Student: How can a small binder cover a helical surface where greasy side chains lie among charged ones, burying the former while satisfying the latter? The target is a metal-sensitive transcriptional regulator from Bacillales, or possibly one domain of it.

Target sequence: MEYNKQTKNRLKRIEGQIRGVLKMMDENQGCDKVINQLSAVCSAVNHTIGVIVTENLKVCLLDQMNDEERSEELIKEAVNYLVRSNKK

Starting minibinder, 91 residues: SKEELKEHREKVMEKHKEEWQEELEKLQKLYDEFLEKMKKARKKGASKKKRRKILRKALKKYIKQAEEMLALQKKQAAEMKAILAAEAAAD

The predicted pose of the binder on its target:
Amino acid sequence: MEYNKQTKNRLKRIEGQIRGVLKMMDENQGCDKVINQLSAVCSAVNHTIGVIVTENLKVCLLDQMNDEERSEELIKEAVNYLVRSNKK
Amino acid sequence: SKEELKEHREKVMEKHKEEWQEELEKLQKLYDEFLEKMKKARKKGASKKKRRKILRKALKKYIKQAEEMLALQKKQAAEMKAILAAEAAAD
């Protein structure tokens, strides 16, 4: 799958968020504040997964579903990823 | 008060969980419907063209539902950001 610059930029922002959490830990900030920021990181990762899954389905549709079994697997995987993104 | 803001945050978090669960149930129903339609089509010996039509319709429904779920995530993130900003300002 070819990933666009917008998707890669989402991940780069997540990188910055994680560095921010490390800085908060080095500053001995409260556990609740660190956990809140980690929760924001998790939400950003889940959103990025959802974007990738959605774009993969769109590519499958545009490629005219040339392989029925592979297309069914992509749908199953997409459902599983979206369900898993909220298990925590 | 800070306690009232924290209680509001916790209520919004619970609301967000419920909203997301409802969207997951819609997605699961679309998947079950697709599996049933494809299973029936194969039992009837439906042509490759007909099975492809079922698949195309399912993909369109999935893409639409996934986009609605992405929009919900964005809305929920914005609500939580505003709540956390209000808590910081009250400090």

Tutor: We can follow edits to the binder, comparing each trial with the running best. All structures and binding outcomes here are predictions, untested by experiment.

Student: What happens with L59M and I63Y?

Tutor: Computed binding goes down sharply. In the binder's second helix, Leu59 nestles among the target's Leu57, Cys60, Leu61, Met65 and Ile75, while Ile63 meets target Leu57, Lys58 and Leu61. The variant has no reliable pose; perhaps longer or bulkier side chains fit this patch poorly.

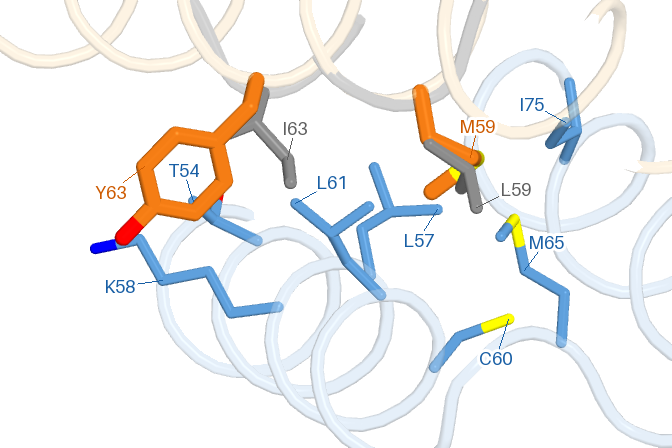
L59M and I63Y overlaid on the earlier pose near target Leu57 and Leu61, with old side chains gray, new ones orange and target residues blue. The close-ups each come from a single predicted structure, whose polar contacts are dashed; the text counts only contacts that most of the models share.

Student: And L70F with L84K?

Tutor: The pair is predicted to bind far worse. Binder Leu70 lies against target His47, Gly50 and Val51, whereas phenylalanine trades His47 for Thr54, and other contacts shift. Binder position 84 loses a faint touch on target Asn36. The ring may be too bulky, but neither edit is tested alone.

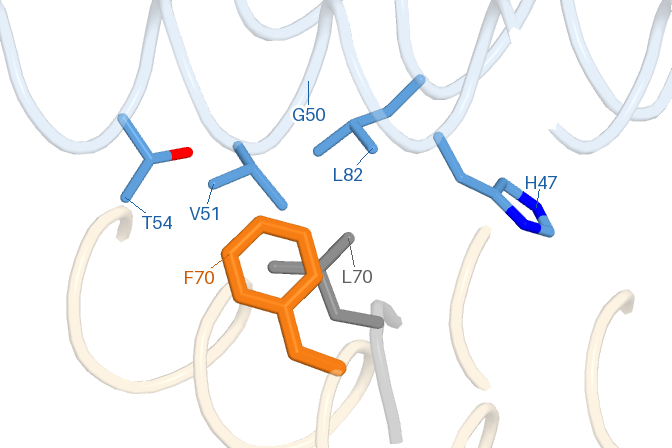
L70F beside target His47, Gly50, Val51 and Thr54.

Student: What about L59V and I63D?

Tutor: They are predicted to destabilize the complex greatly, leaving no dependable pose. Valine may underfill the hydrophobic patch, and aspartate would bring a charge beside the target's leucines.

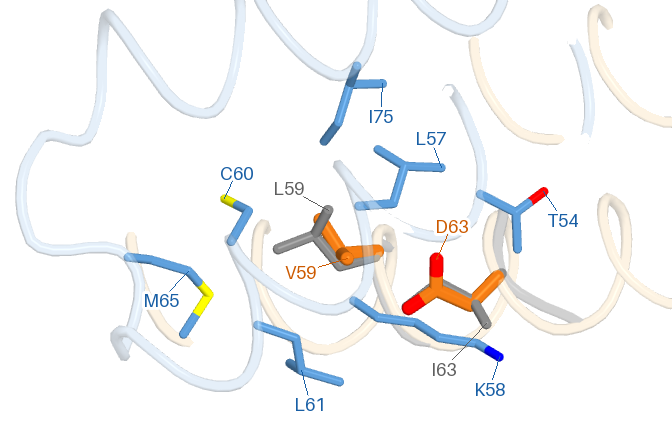
L59V and I63D overlaid on the earlier pose near target Leu57, Lys58 and Leu61.

Student: How do R42M and R52P fare?

Tutor: Computed binding falls steeply, with no trustworthy pose. Binder Arg42, in the first helix, forms salt bridges with target Glu68 and Glu72, and binder Arg52 hydrogen-bonds to the backbone of target Gln64. Methionine lacks the charge and proline can disrupt a helix, so either could be responsible.

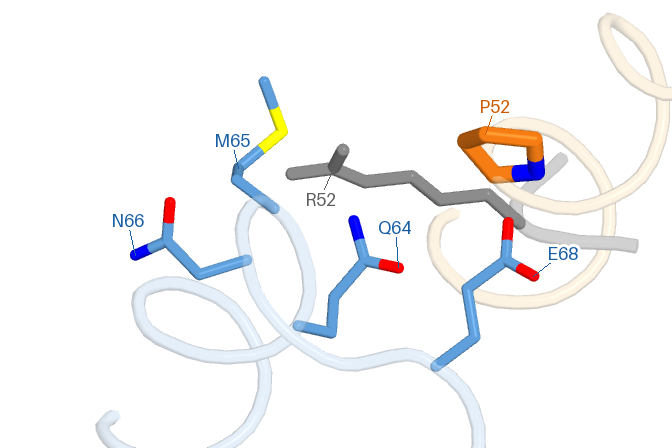
R52P near target Gln64, Met65 and Asn66.

Student: What do W20M and Q73M do?

Tutor: This variant is predicted to bind far more weakly. Binder Trp20 rests on target Asn86, and binder Gln73 hydrogen-bonds to target His47. No convincing pose emerges with the methionines, so the cause is unclear.

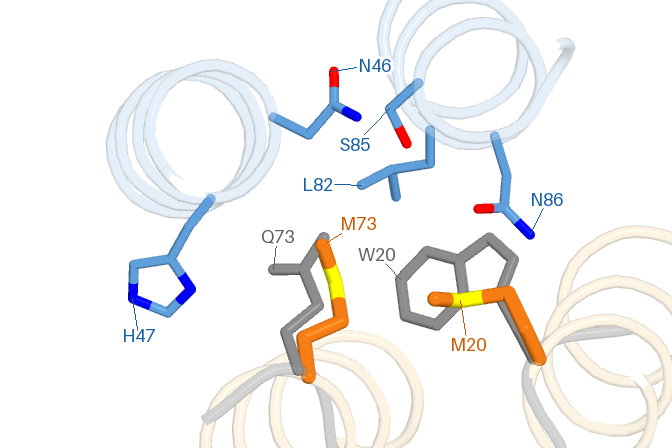
W20M and Q73M overlaid on the earlier pose near target His47 and Asn86.

Student: And Q28M with E67Y?

Tutor: Computed binding goes down. Binder position 28 only grazes the target either way. Binder Glu67 forms a salt bridge with target Lys58; tyrosine hydrogen-bonds to that lysine and touches target Thr54, which may not repay the lost charge pairing.

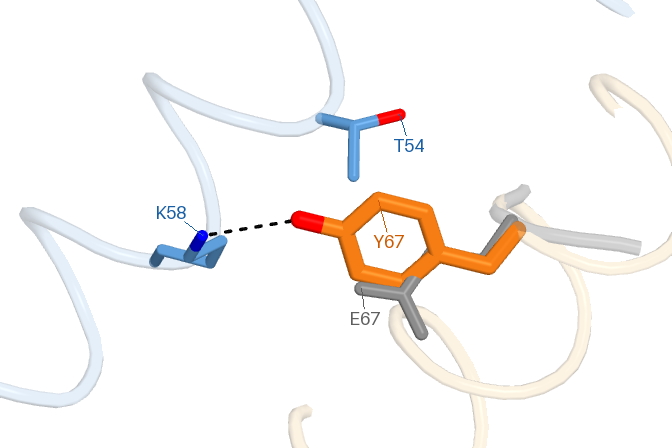
E67Y beside target Thr54 and Lys58.

Student: What comes of L24Q and K60W?

Tutor: They are predicted to stabilize the complex, and both enter the running best. In the first helix, Gln24 keeps leucine's contact with target Val83 and adds a hydrogen bond to the backbone of target Leu82, something a leucine side chain cannot do. Trp60, like the lysine, lies on target Leu61, while binder Trp20 slips from target Asn86. The new bond or the broader hydrophobic face could explain the gain.

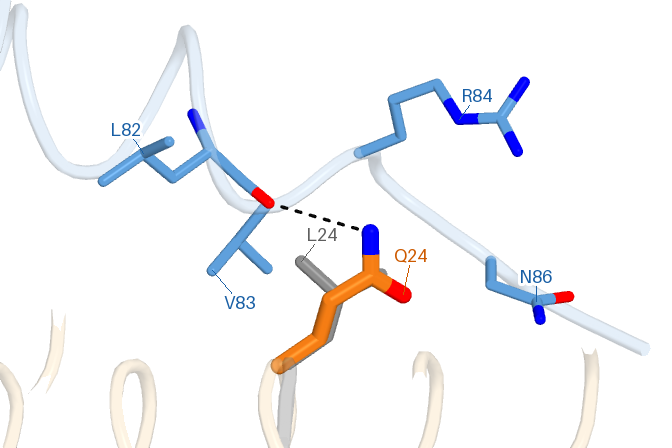
L24Q beside target Leu82 and Val83.

Student: How about R52K and L84D?

Tutor: The design is predicted to bind more tightly, so both are carried forward. In the running best, binder Arg52 only brushes the target's loop; lysine settles against Gln64 and Met65 there and hydrogen-bonds to the Gln64 backbone. Asp84 gives up leucine's contact with target Asn36, which binder Arg9 now touches. A closer fit to the loop plausibly helps, though the edits are not separated.

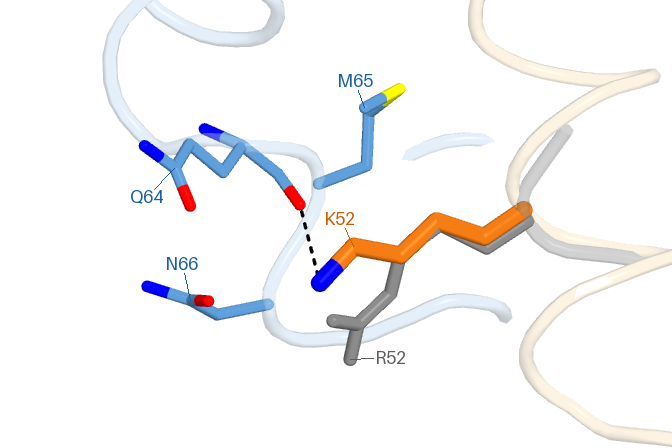
R52K beside target Gln64, Met65 and Asn66.

Student: What follows from L70P and E87K?

Tutor: Computed binding drops a long way. Pro70 keeps target His47 but loses Gly50 and Val51, and probably distorts the second helix. Lys87 loses glutamate's slight touch on target Asn36, and the salt bridge from binder Asp91 to target Lys33 disappears.

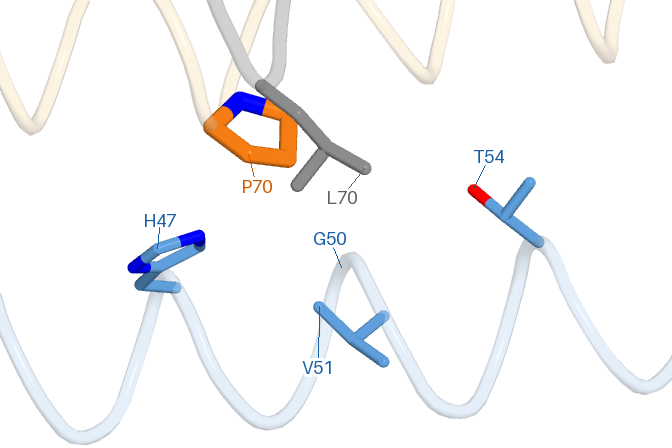
L70P near target His47, Gly50 and Val51.

Student: And Y62V with I83V?

Tutor: This pair is predicted to bind better and joins the running best. Binder Tyr62 leans on target Ile75, whereas valine only skims Leu57 and Ile75. Binder position 83 has no lasting contact either way, and binder Ala66 leaves target Thr54. The contacts do not explain the gain.

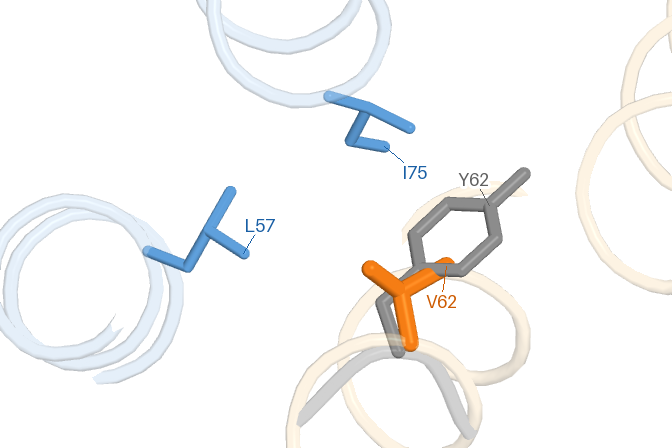
Y62V near target Leu57 and Ile75.

Student: What do K15R and Q73M give?

Tutor: Computed binding is about level, and neither is kept. Binder position 15 stays off the interface. Met73 loses the hydrogen bond to target His47 but lies against Asn46 and His47, suggesting that bond is dispensable here.

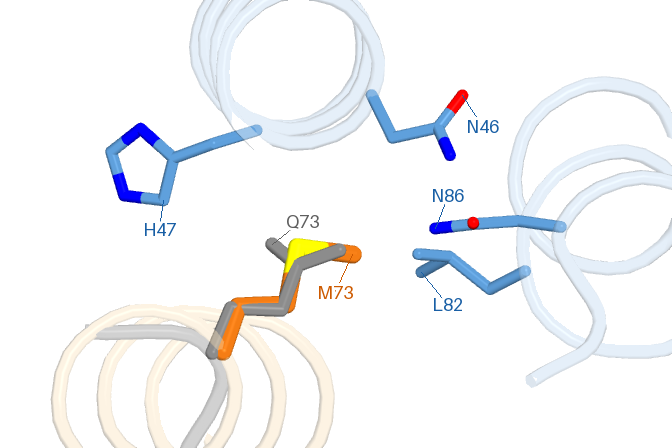
Q73M near target Asn46 and His47.

Student: Suppose K15R comes with A88D?

Tutor: Predicted binding hardly changes, so the running best stands. Arg15 again finds no steady partner. Asp88 approaches target Lys33, unlike alanine, but makes only glancing contact.

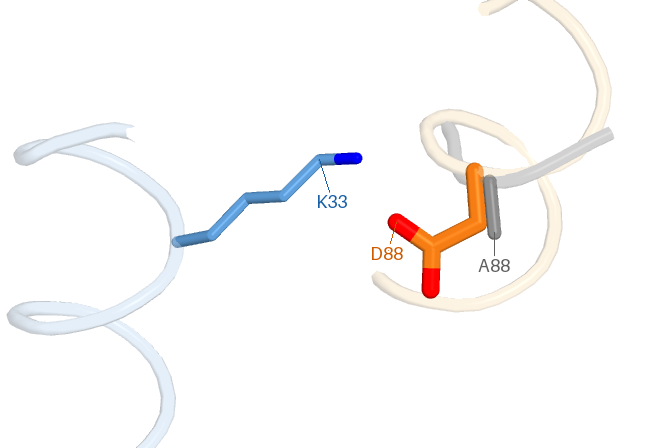
A88D near target Lys33.

Student: What about R42K and A46G?

Tutor: The variant is predicted to bind about as well, and is set aside. Lys42 keeps the salt bridge to target Glu72 but not Glu68, which binder Met38 now touches. Binder position 46, in a loop, has no steady contact as either residue.

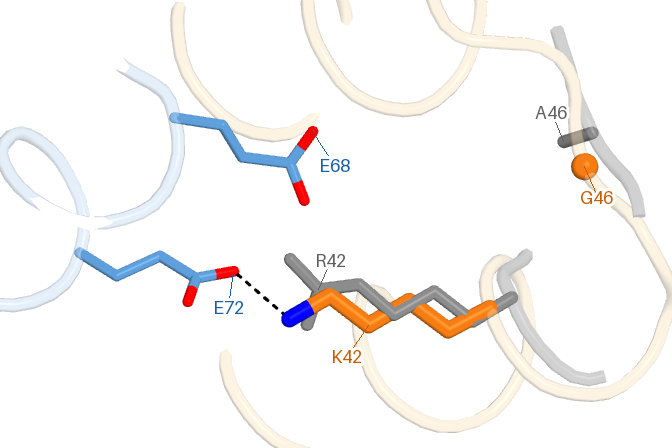
R42K and A46G with target Glu68 and Glu72.

Student: And W60I with Q73M?

Tutor: Computed binding holds roughly steady, and neither is adopted. Ile60 covers target Leu61 as tryptophan does, so an aromatic ring seems unnecessary. Met73 again swaps a hydrogen bond for contact along target Asn46 and His47.

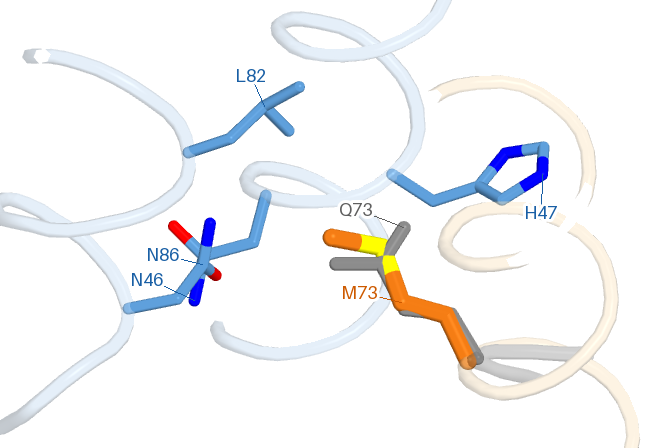
Q73M beside target Asn46 and His47.

Student: How do W20M and Q73M fare on this running best?

Tutor: They leave predicted binding about the same and are not retained. Binder Trp20 by now only grazes target Leu82 and Asn86, and Met20 grazes Asn86. Met73 touches target His47 without the hydrogen bond. The same pair is very costly in the starting design, so its effect appears to depend on the surrounding sequence.

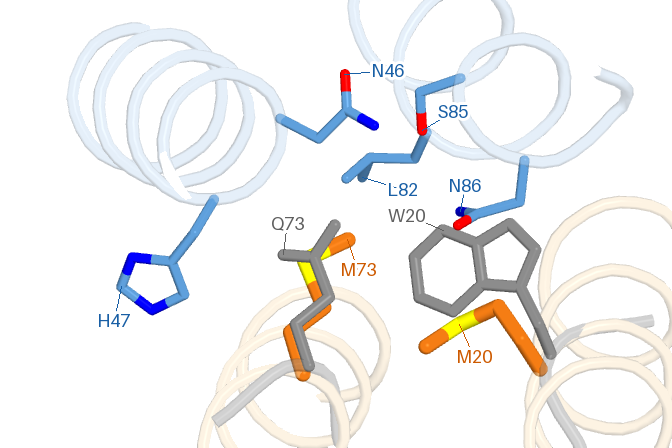
W20M and Q73M with target His47, Leu82 and Asn86.

Student: What happens with R42K and K74A?

Tutor: Computed binding is essentially unchanged, and the running best stays. Lys42 here pairs with both target Glu68 and Glu72, suggesting that either positive side chain can serve. Ala74 loses lysine's contact with target His47, while binder Ala66 regains target Thr54.

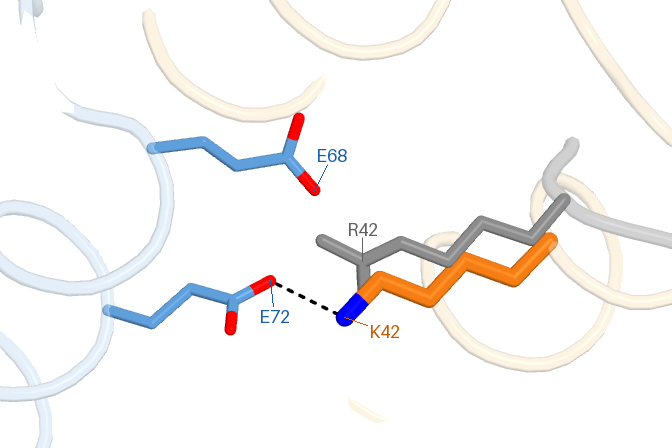
R42K beside target Glu68 and Glu72.

Student: Which design is best overall?

Tutor: The one carrying L24Q, R52K, K60W, Y62V, I83V and L84D. It is predicted to bind far better than the start, with a confidently modelled interface.

Final sequence: SKEELKEHREKVMEKHKEEWQEEQEKLQKLYDEFLEKMKKARKKGASKKKRKKILRKALWKVIKQAEEMLALQKKQAAEMKAVDAAEAAAD

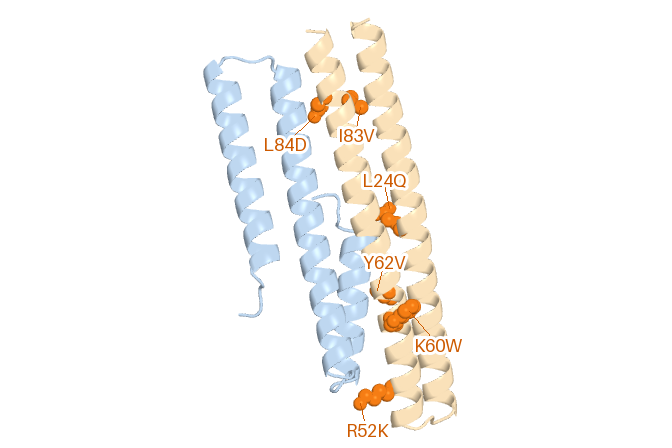
The final complex, with the target pale blue, the binder pale orange and side chains that differ from the start as orange spheres.

Student: So what does this target want from a binder?

Tutor: The predictions favor a hydrophobic center. Binder Leu59 and Ile63 cover the patch around target Leu57 and Leu61, and binder Leu70 sits over target Gly50 and Val51. The binder's Leu27, Tyr31 and Phe34, never edited, line the target helix bearing Ile75 and Val79.

Around that center, they favor complementary charges: a positive residue at binder position 42 for target Glu68 and Glu72, and binder Glu67 for target Lys58. Binder Gln24 and Lys52 add hydrogen bonds to the target's backbone, though each arrives with another edit. Binder positions 20, 60 and 73 show some latitude in the improved design.

They disfavor variants that resize the central aliphatic residues, put a charge among them, remove those salt bridges or place proline in the second helix. Since every trial pairs edits, each of these individual lessons remains an inference.